Nanobody replacements against a hotdog fold thioesterase

A phenylalanine sits beside a methionine on a helix of the target, a hotdog fold thioesterase from the Terrabacteria group, with loops and strands completing the site. All structures and binding changes here come from computation, and none is measured.

Target: MDKPLPDDLASELVYENTIHESLGIRAIEVTADRVVLEMDVTPTVHQPMGLLHGGASAVIAESAASMGSFMNCVPGVEFAVGVDLNITHLRGKRSGMVTATARPIRKGRTVHVWNIDIVGEDGKQVAVARCTLAVRKTAEPAS

Starting nanobody: EVQLLESGGGEVQPGGSLRLSCAASGFSISDFPMSWYRQAPGKQREWVSTITSDGDTRYAESVKGRFTISRDNAKNTLYLQMSSLRAEDTAVYYCATIMAEKVRNIPKGPRAYWGQGTLVTVKP

Co-folded model of the target and the binder:
Amino acid sequence: MDKPLPDDLASELVYENTIHESLGIRAIEVTADRVVLEMDVTPTVHQPMGLLHGGASAVIAESAASMGSFMNCVPGVEFAVGVDLNITHLRGKRSGMVTATARPIRKGRTVHVWNIDIVGEDGKQVAVARCTLAVRKTAEPAS
Amino acid sequence: EVQLLESGGGEVQPGGSLRLSCAASGFSISDFPMSWYRQAPGKQREWVSTITSDGDTRYAESVKGRFTISRDNAKNTLYLQMSSLRAEDTAVYYCATIMAEKVRNIPKGPRAYWGQGTLVTVKP
């Protein structure tokens, strides 16, 4: 008897042809307690004055929290959706790279809250964020 | 090098008990959700139980009160204690996890990893 891999456990997490690919967001570590993402600061993510767009920082922050929340959901049964993102931009950046590190503040059954620190390659703060996600159940068959 | 190896399946009488084990290598089970799924002949795979990295346990309604998921992080081993077994519990049981590929592959998200399965037969 073949041991088929279910397609549905991770197939809903498609990064190809999404904002992750468009902005060049790379996953360095993704666990239930820590997510580390990186992104090069190139013109692709600049705002018109040549600085890292605050919205690009917001994208990588929310992505880090969302990926961490997924690792705390029951695969195939639950998922997490973003509800709120608060981000404070602390420092401009023209080039190099930023690293977003997400750590949980709260991993409840219906609500997850994450802290995200965004730093440059020099270790200096670029932004800090807090993201709240709601945990929902997939539309599973009820009898 | 991620590997999951189930064991402990076999034949059992209705009302009996059985404990399944899943030995993991290549990663620490404490960092990821660890799950059991099962597939009966001619049926779709169904979720049975999950233990989260924090140790929170979840169960499908059909097994609540009869099955207990647990783990031993020092042995890197996941368990499923099955009690009050019924004919409808006959299936191949698989352990599974989802992990992100390290460092690399942004266009491809996390991947599912499965064991080979272990057969549980509850006699009529």

Numbering is sequential along each chain, not by an antibody scheme.

Trial 1. Problem: Binder F32 in CDR1 rests on target T31 and M71. Binder R58 in CDR2 touches target V74 and pairs with E78, near R109. What follows from F to Y at position 32 with R to E at position 58? Solution: The variant is a far poorer predicted binder and is dropped. It cannot be placed reliably on the target. Glutamate may repel target E78, but neither replacement is tested alone.

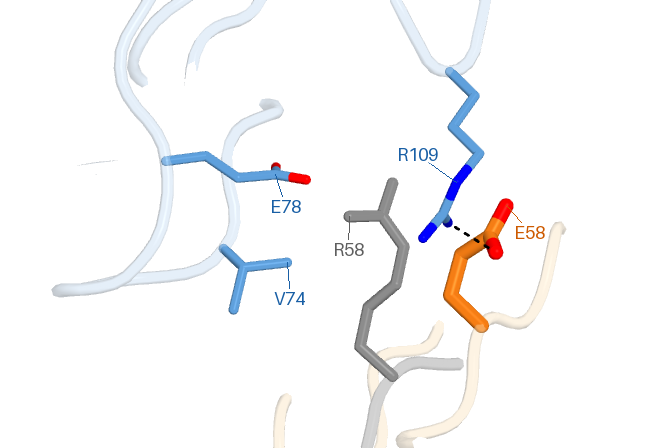
R to E at position 58, with the old side chain gray, the new one orange, and target V74, E78 and R109 blue. In every panel, a dashed line is a polar contact in that particular model; the text counts only contacts that most of the models share.

Trial 2. Problem: Binder I106 in CDR3 grazes target E16 and E21. What does I to V at position 106 do? Solution: It is predicted to be neutral and is not kept. Valine meets target E21, and binder P107 gains target R26. The extra methyl group seems dispensable.

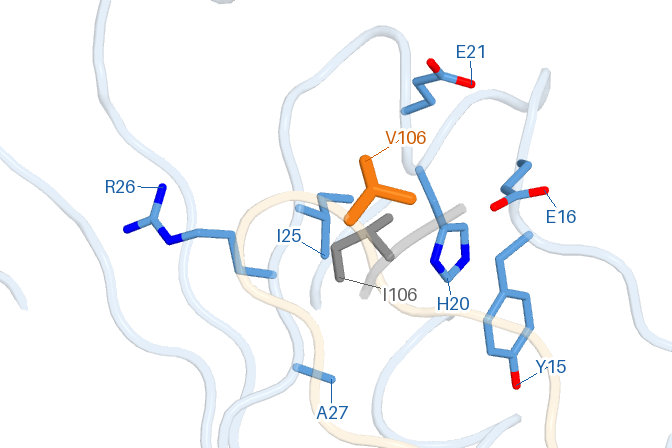
I to V at position 106, with target E16, E21 and R26.

Trial 3. Problem: In CDR2, binder D54 forms a salt bridge with target K107, close to acidic D33, and binder D56 forms one with target R109. How do D to I at position 54 and D to E at position 56 fare? Solution: The calculation strongly disfavors them, so the start remains the running best. No dependable binding arrangement emerges. Removing one carboxylate and shifting the other may spoil the charge pairing.

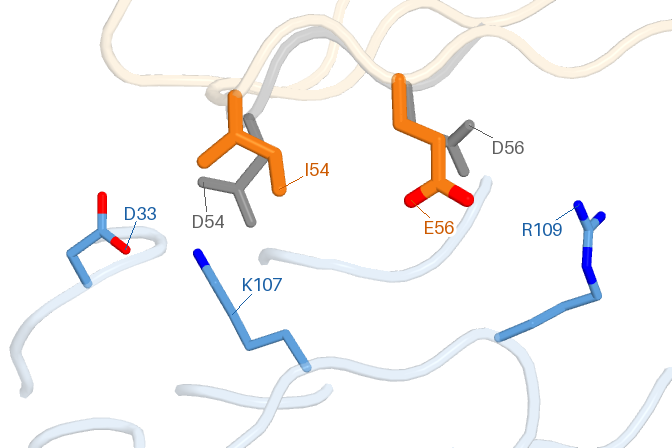
D to I at position 54 and D to E at position 56, with target D33, K107 and R109.

Trial 4. Problem: Binder I98 in CDR3 lies against target L9, F70 and P75. What about I to M at position 98? Solution: Predicted binding hardly changes, and isoleucine stays. Methionine touches target F70, M71 and P75, apparently an even exchange of hydrophobic contacts.

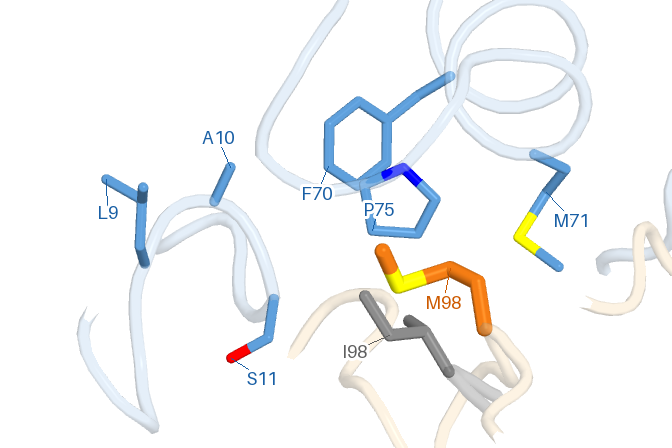
I to M at position 98, with target L9, F70, M71 and P75.

Trial 5. Problem: Binder framework T50 touches target V74. What comes of T to W at position 50? Solution: The calculation is indifferent, and threonine stays. Tryptophan covers target N72, C73 and V74, but the binder loses a backbone hydrogen bond to target A32 and its salt bridge to R109. Gains and losses may cancel.

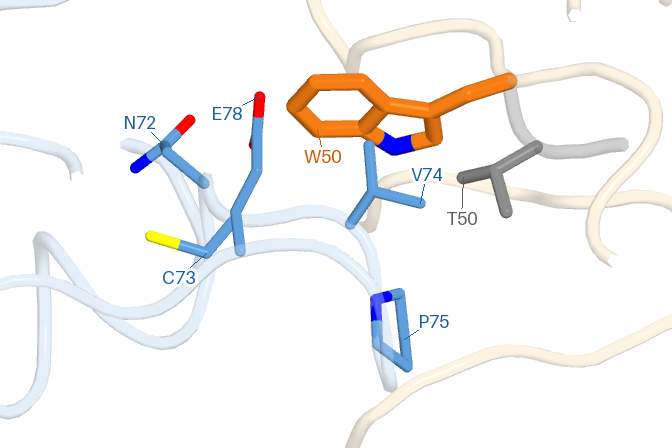
T to W at position 50, with target N72, C73 and V74.

Trial 6. Problem: Binder A112 in CDR3 sits on target L9. How does A to Q at position 112 compare? Solution: It is predicted to be neutral and is left behind. Glutamine contacts target A10 and P75 instead, with no evident hydrogen bond to reward its amide.

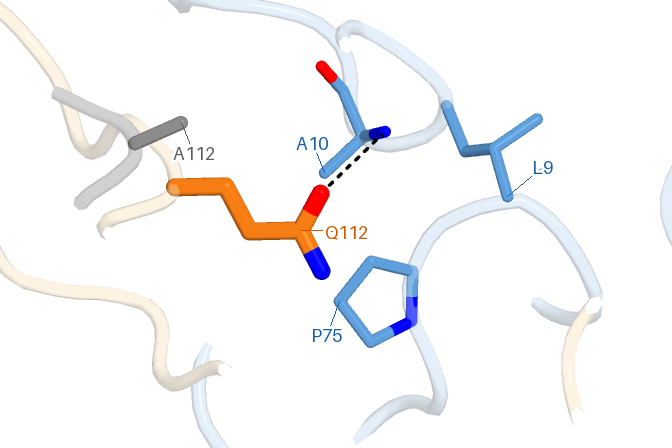
A to Q at position 112, with target L9, A10 and P75.

Trial 7. Problem: Binder R58 pairs with target E78, while binder G109 in CDR3 skims target L13 and Y15. What happens with R to F at position 58 and G to I at position 109? Solution: This much poorer predicted binder is discarded. Its placement is uncertain. Losing the salt bridge or glycine's backbone freedom could be responsible.

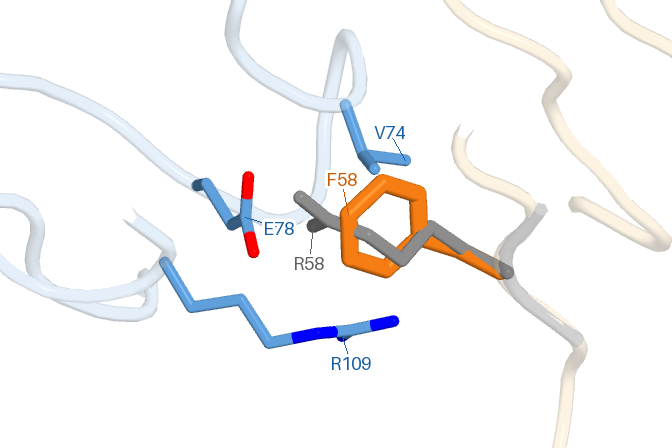
R to F at position 58, overlaid on the earlier design's pose, with target V74, E78 and R109.

Trial 8. Problem: In CDR3, binder V103 brushes target A27 and I28, and binder P110 rests on target L13. What do V to M at position 103 and P to L at position 110 bring? Solution: The pair is favored by the calculation and joins the running best. Methionine has no lasting target contact. Leucine touches target L13 and F70 and makes a backbone hydrogen bond with L13, while binder K108 makes another with target Y15. Replacing proline frees a backbone NH, a plausible cause, though its effect is not isolated.

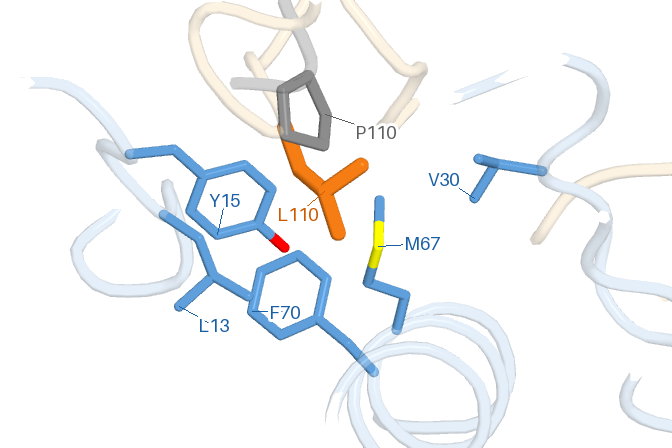
P to L at position 110, with target L13, Y15 and F70.

Trial 9. Problem: Binder S35 in CDR1 just reaches target P75, and binder R58 contacts target V74, E78 and R109. What results from S to M at position 35 with R to K at position 58? Solution: They are predicted to be strongly deleterious and are dropped. Methionine presses against target P75, while lysine retains only the E78 salt bridge. Crowding at position 35 or the loss of arginine's packing may be the cost.

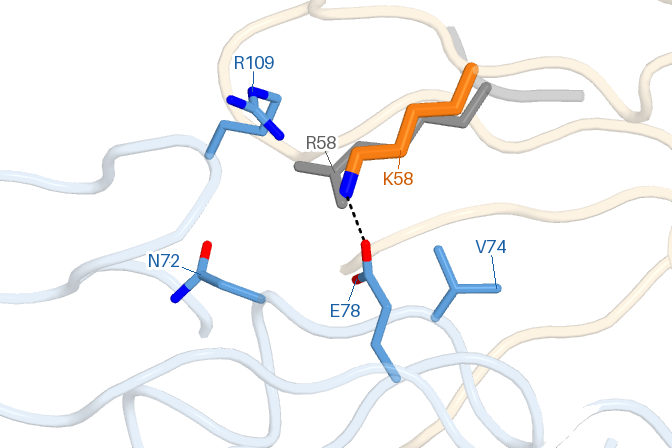
R to K at position 58, with target V74, E78 and R109.

Trial 10. Problem: Binder S53 in CDR2 lightly touches target A32, D33, N72 and K107, and binder N105 in CDR3 grazes target R26 and A27. How do S to Q at position 53 and N to L at position 105 fare? Solution: Both are set aside, as the calculation heavily disfavors the pair. Leucine remains peripheral. Glutamine meets target A32 and hydrogen bonds to D33, but binder D31 loses its hold on target T31 and A32. The longer side chain may push CDR1 away.

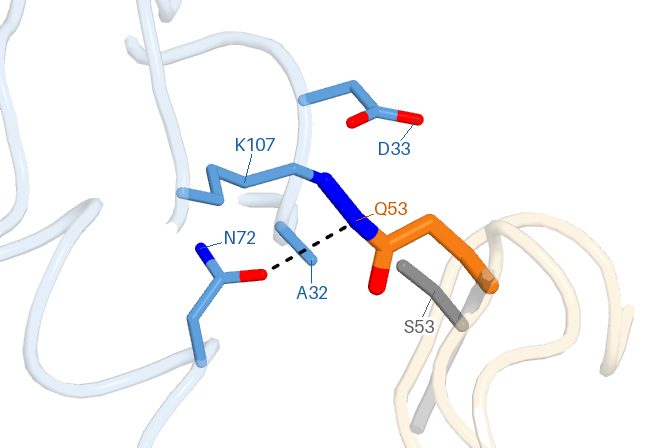
S to Q at position 53, with target A32, D33, N72 and K107.

Trial 11. Problem: The backbone of binder K108 in CDR3 hydrogen bonds to that of target Y15. What does K to R at position 108 change? Solution: Predicted binding is about the same, so lysine stays. Arginine only skims target L13, V14 and Y15. The contacts do not explain why losing the hydrogen bond is tolerated.

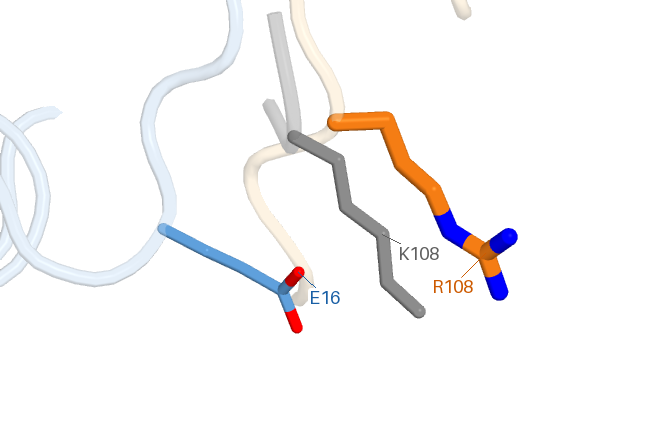
K to R at position 108, with target E16.

Trial 12. Problem: Binder A112 touches target L9, and its backbone now hydrogen bonds to target E12. What about A to V at position 112? Solution: The variant is a better predicted binder and becomes the running best. Valine lies against target E12 and P75, and binder L110 gains target Y15, although some packing elsewhere is lost. A compact hydrophobic group may fill this space better than alanine or the glutamine tried earlier.

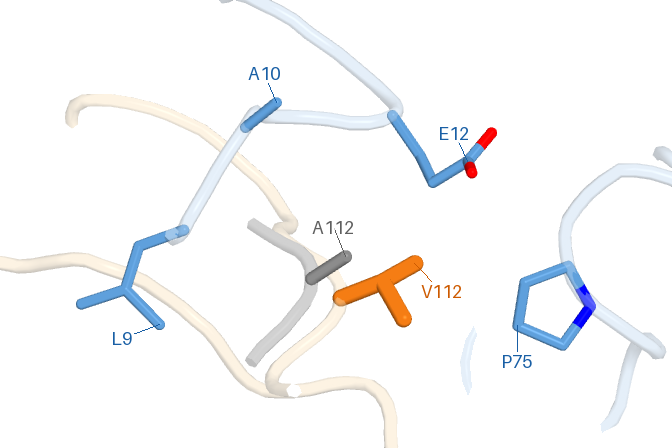
A to V at position 112, with target L9, E12 and P75.

Trial 13. Problem: Binder I98 now rests on target M71 and P75. What follows from I to R at position 98? Solution: It is predicted to be beneficial and is carried forward. Arginine lies along target F70, M71 and P75 and hydrogen bonds to the backbones of target S11 and F70. Its stem probably preserves the packing while its tip adds bonds unavailable to isoleucine or methionine.

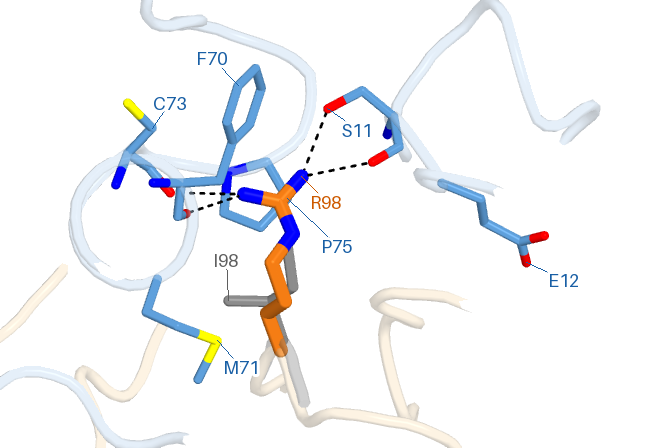
I to R at position 98, with target S11, F70, M71 and P75.

Trial 14. Problem: In CDR3, binder P107 sits on target R26 and A27, and binder L110 on target L13, Y15, M67 and M71. How do P to E at position 107 and L to F at position 110 compare? Solution: Together they are predicted to be neutral, and neither is kept. Phenylalanine adds target V30 and F70, but glutamate makes little contact and binder K108 loses its bond to target Y15. These effects may offset each other.

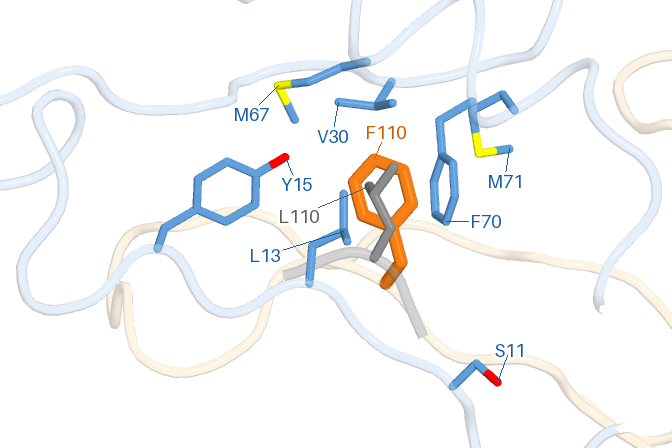
L to F at position 110, with target L13, V30, M67 and F70.

Trial 15. Problem: Binder P33 in CDR1 touches target A32, and binder S53 now hydrogen bonds to target D33 and K107. What comes of P to V at position 33 with S to T at position 53? Solution: The calculation favors the pair, which enters the running best. Threonine keeps both bonds, while valine makes only glancing contact. Binder D56 regains its salt bridge to target R109 as binder D54 loses its own to target K107. The loops may settle differently, but the contacts give no clear explanation.

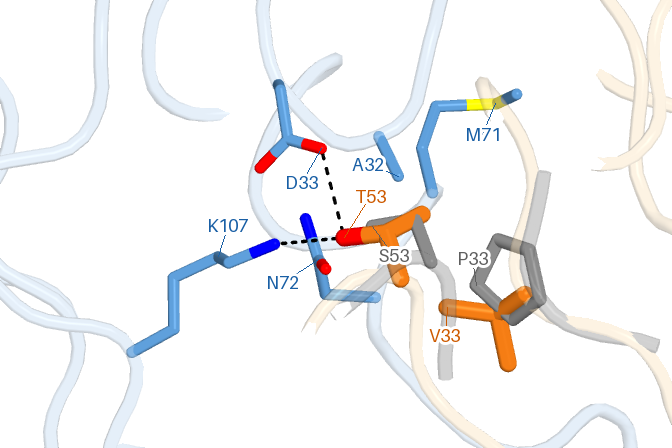
S to T at position 53 and P to V at position 33, with target A32, D33 and K107.

Trial 16. Problem: Binder V33 brushes target A32, M71 and N72. What does V to I at position 33 do? Solution: It gives a comparable predicted binder, so valine stays. Isoleucine settles against target N72, a contact that seems to add little.

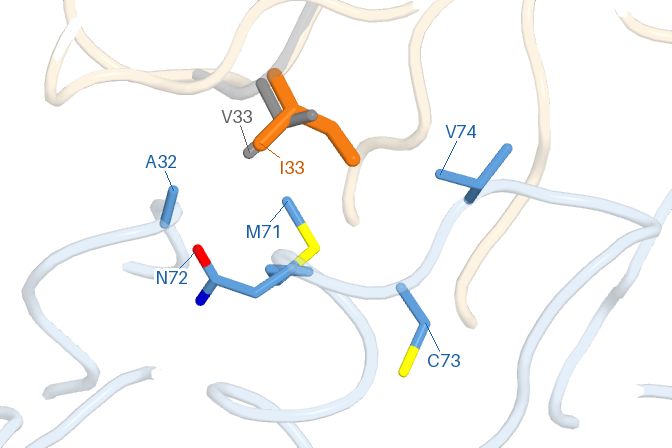
V to I at position 33, with target A32, M71 and N72.

The overall best carries binder V33, T53, R98, M103, L110 and V112. It is a far better predicted binder than the start, with a confidently modelled interface.

Final nanobody: EVQLLESGGGEVQPGGSLRLSCAASGFSISDFVMSWYRQAPGKQREWVSTITTDGDTRYAESVKGRFTISRDNAKNTLYLQMSSLRAEDTAVYYCATRMAEKMRNIPKGLRVYWGQGTLVTVKP

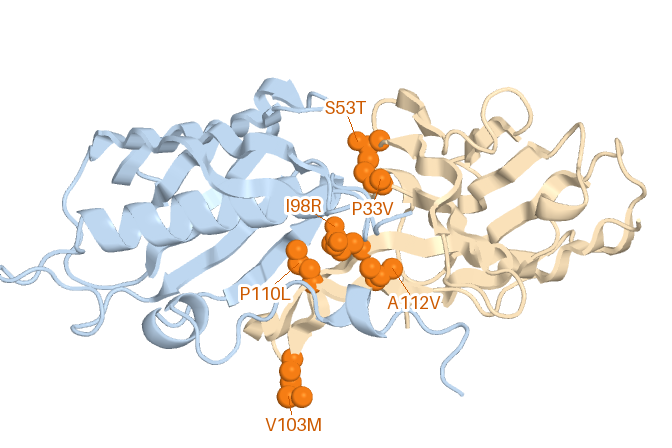
The final complex, with the target pale blue, the binder pale orange and side chains that differ from the start as orange spheres.

What does this target want from a binder? The predictions favor a CDR3 that combines packing with hydrogen bonds to the target's backbone. Leucine at position 110 covers target L13, Y15, M67 and M71 and offers a free backbone NH, while valine at 112 fits against target L9 and P75. Arginine at 98 spans target F70, M71 and P75 and, in the final model, pairs with E12. Binder aromatics F32, Y37, W47 and W114 supply further packing.

In CDR2, the predictions favor a small hydroxyl side chain at 53, aspartates at 54 and 56, and arginine at 58 facing target E78. They caution against proline at 110, glutamine at 53, altering both aspartates or replacing binder R58, although each caution rests on paired replacements.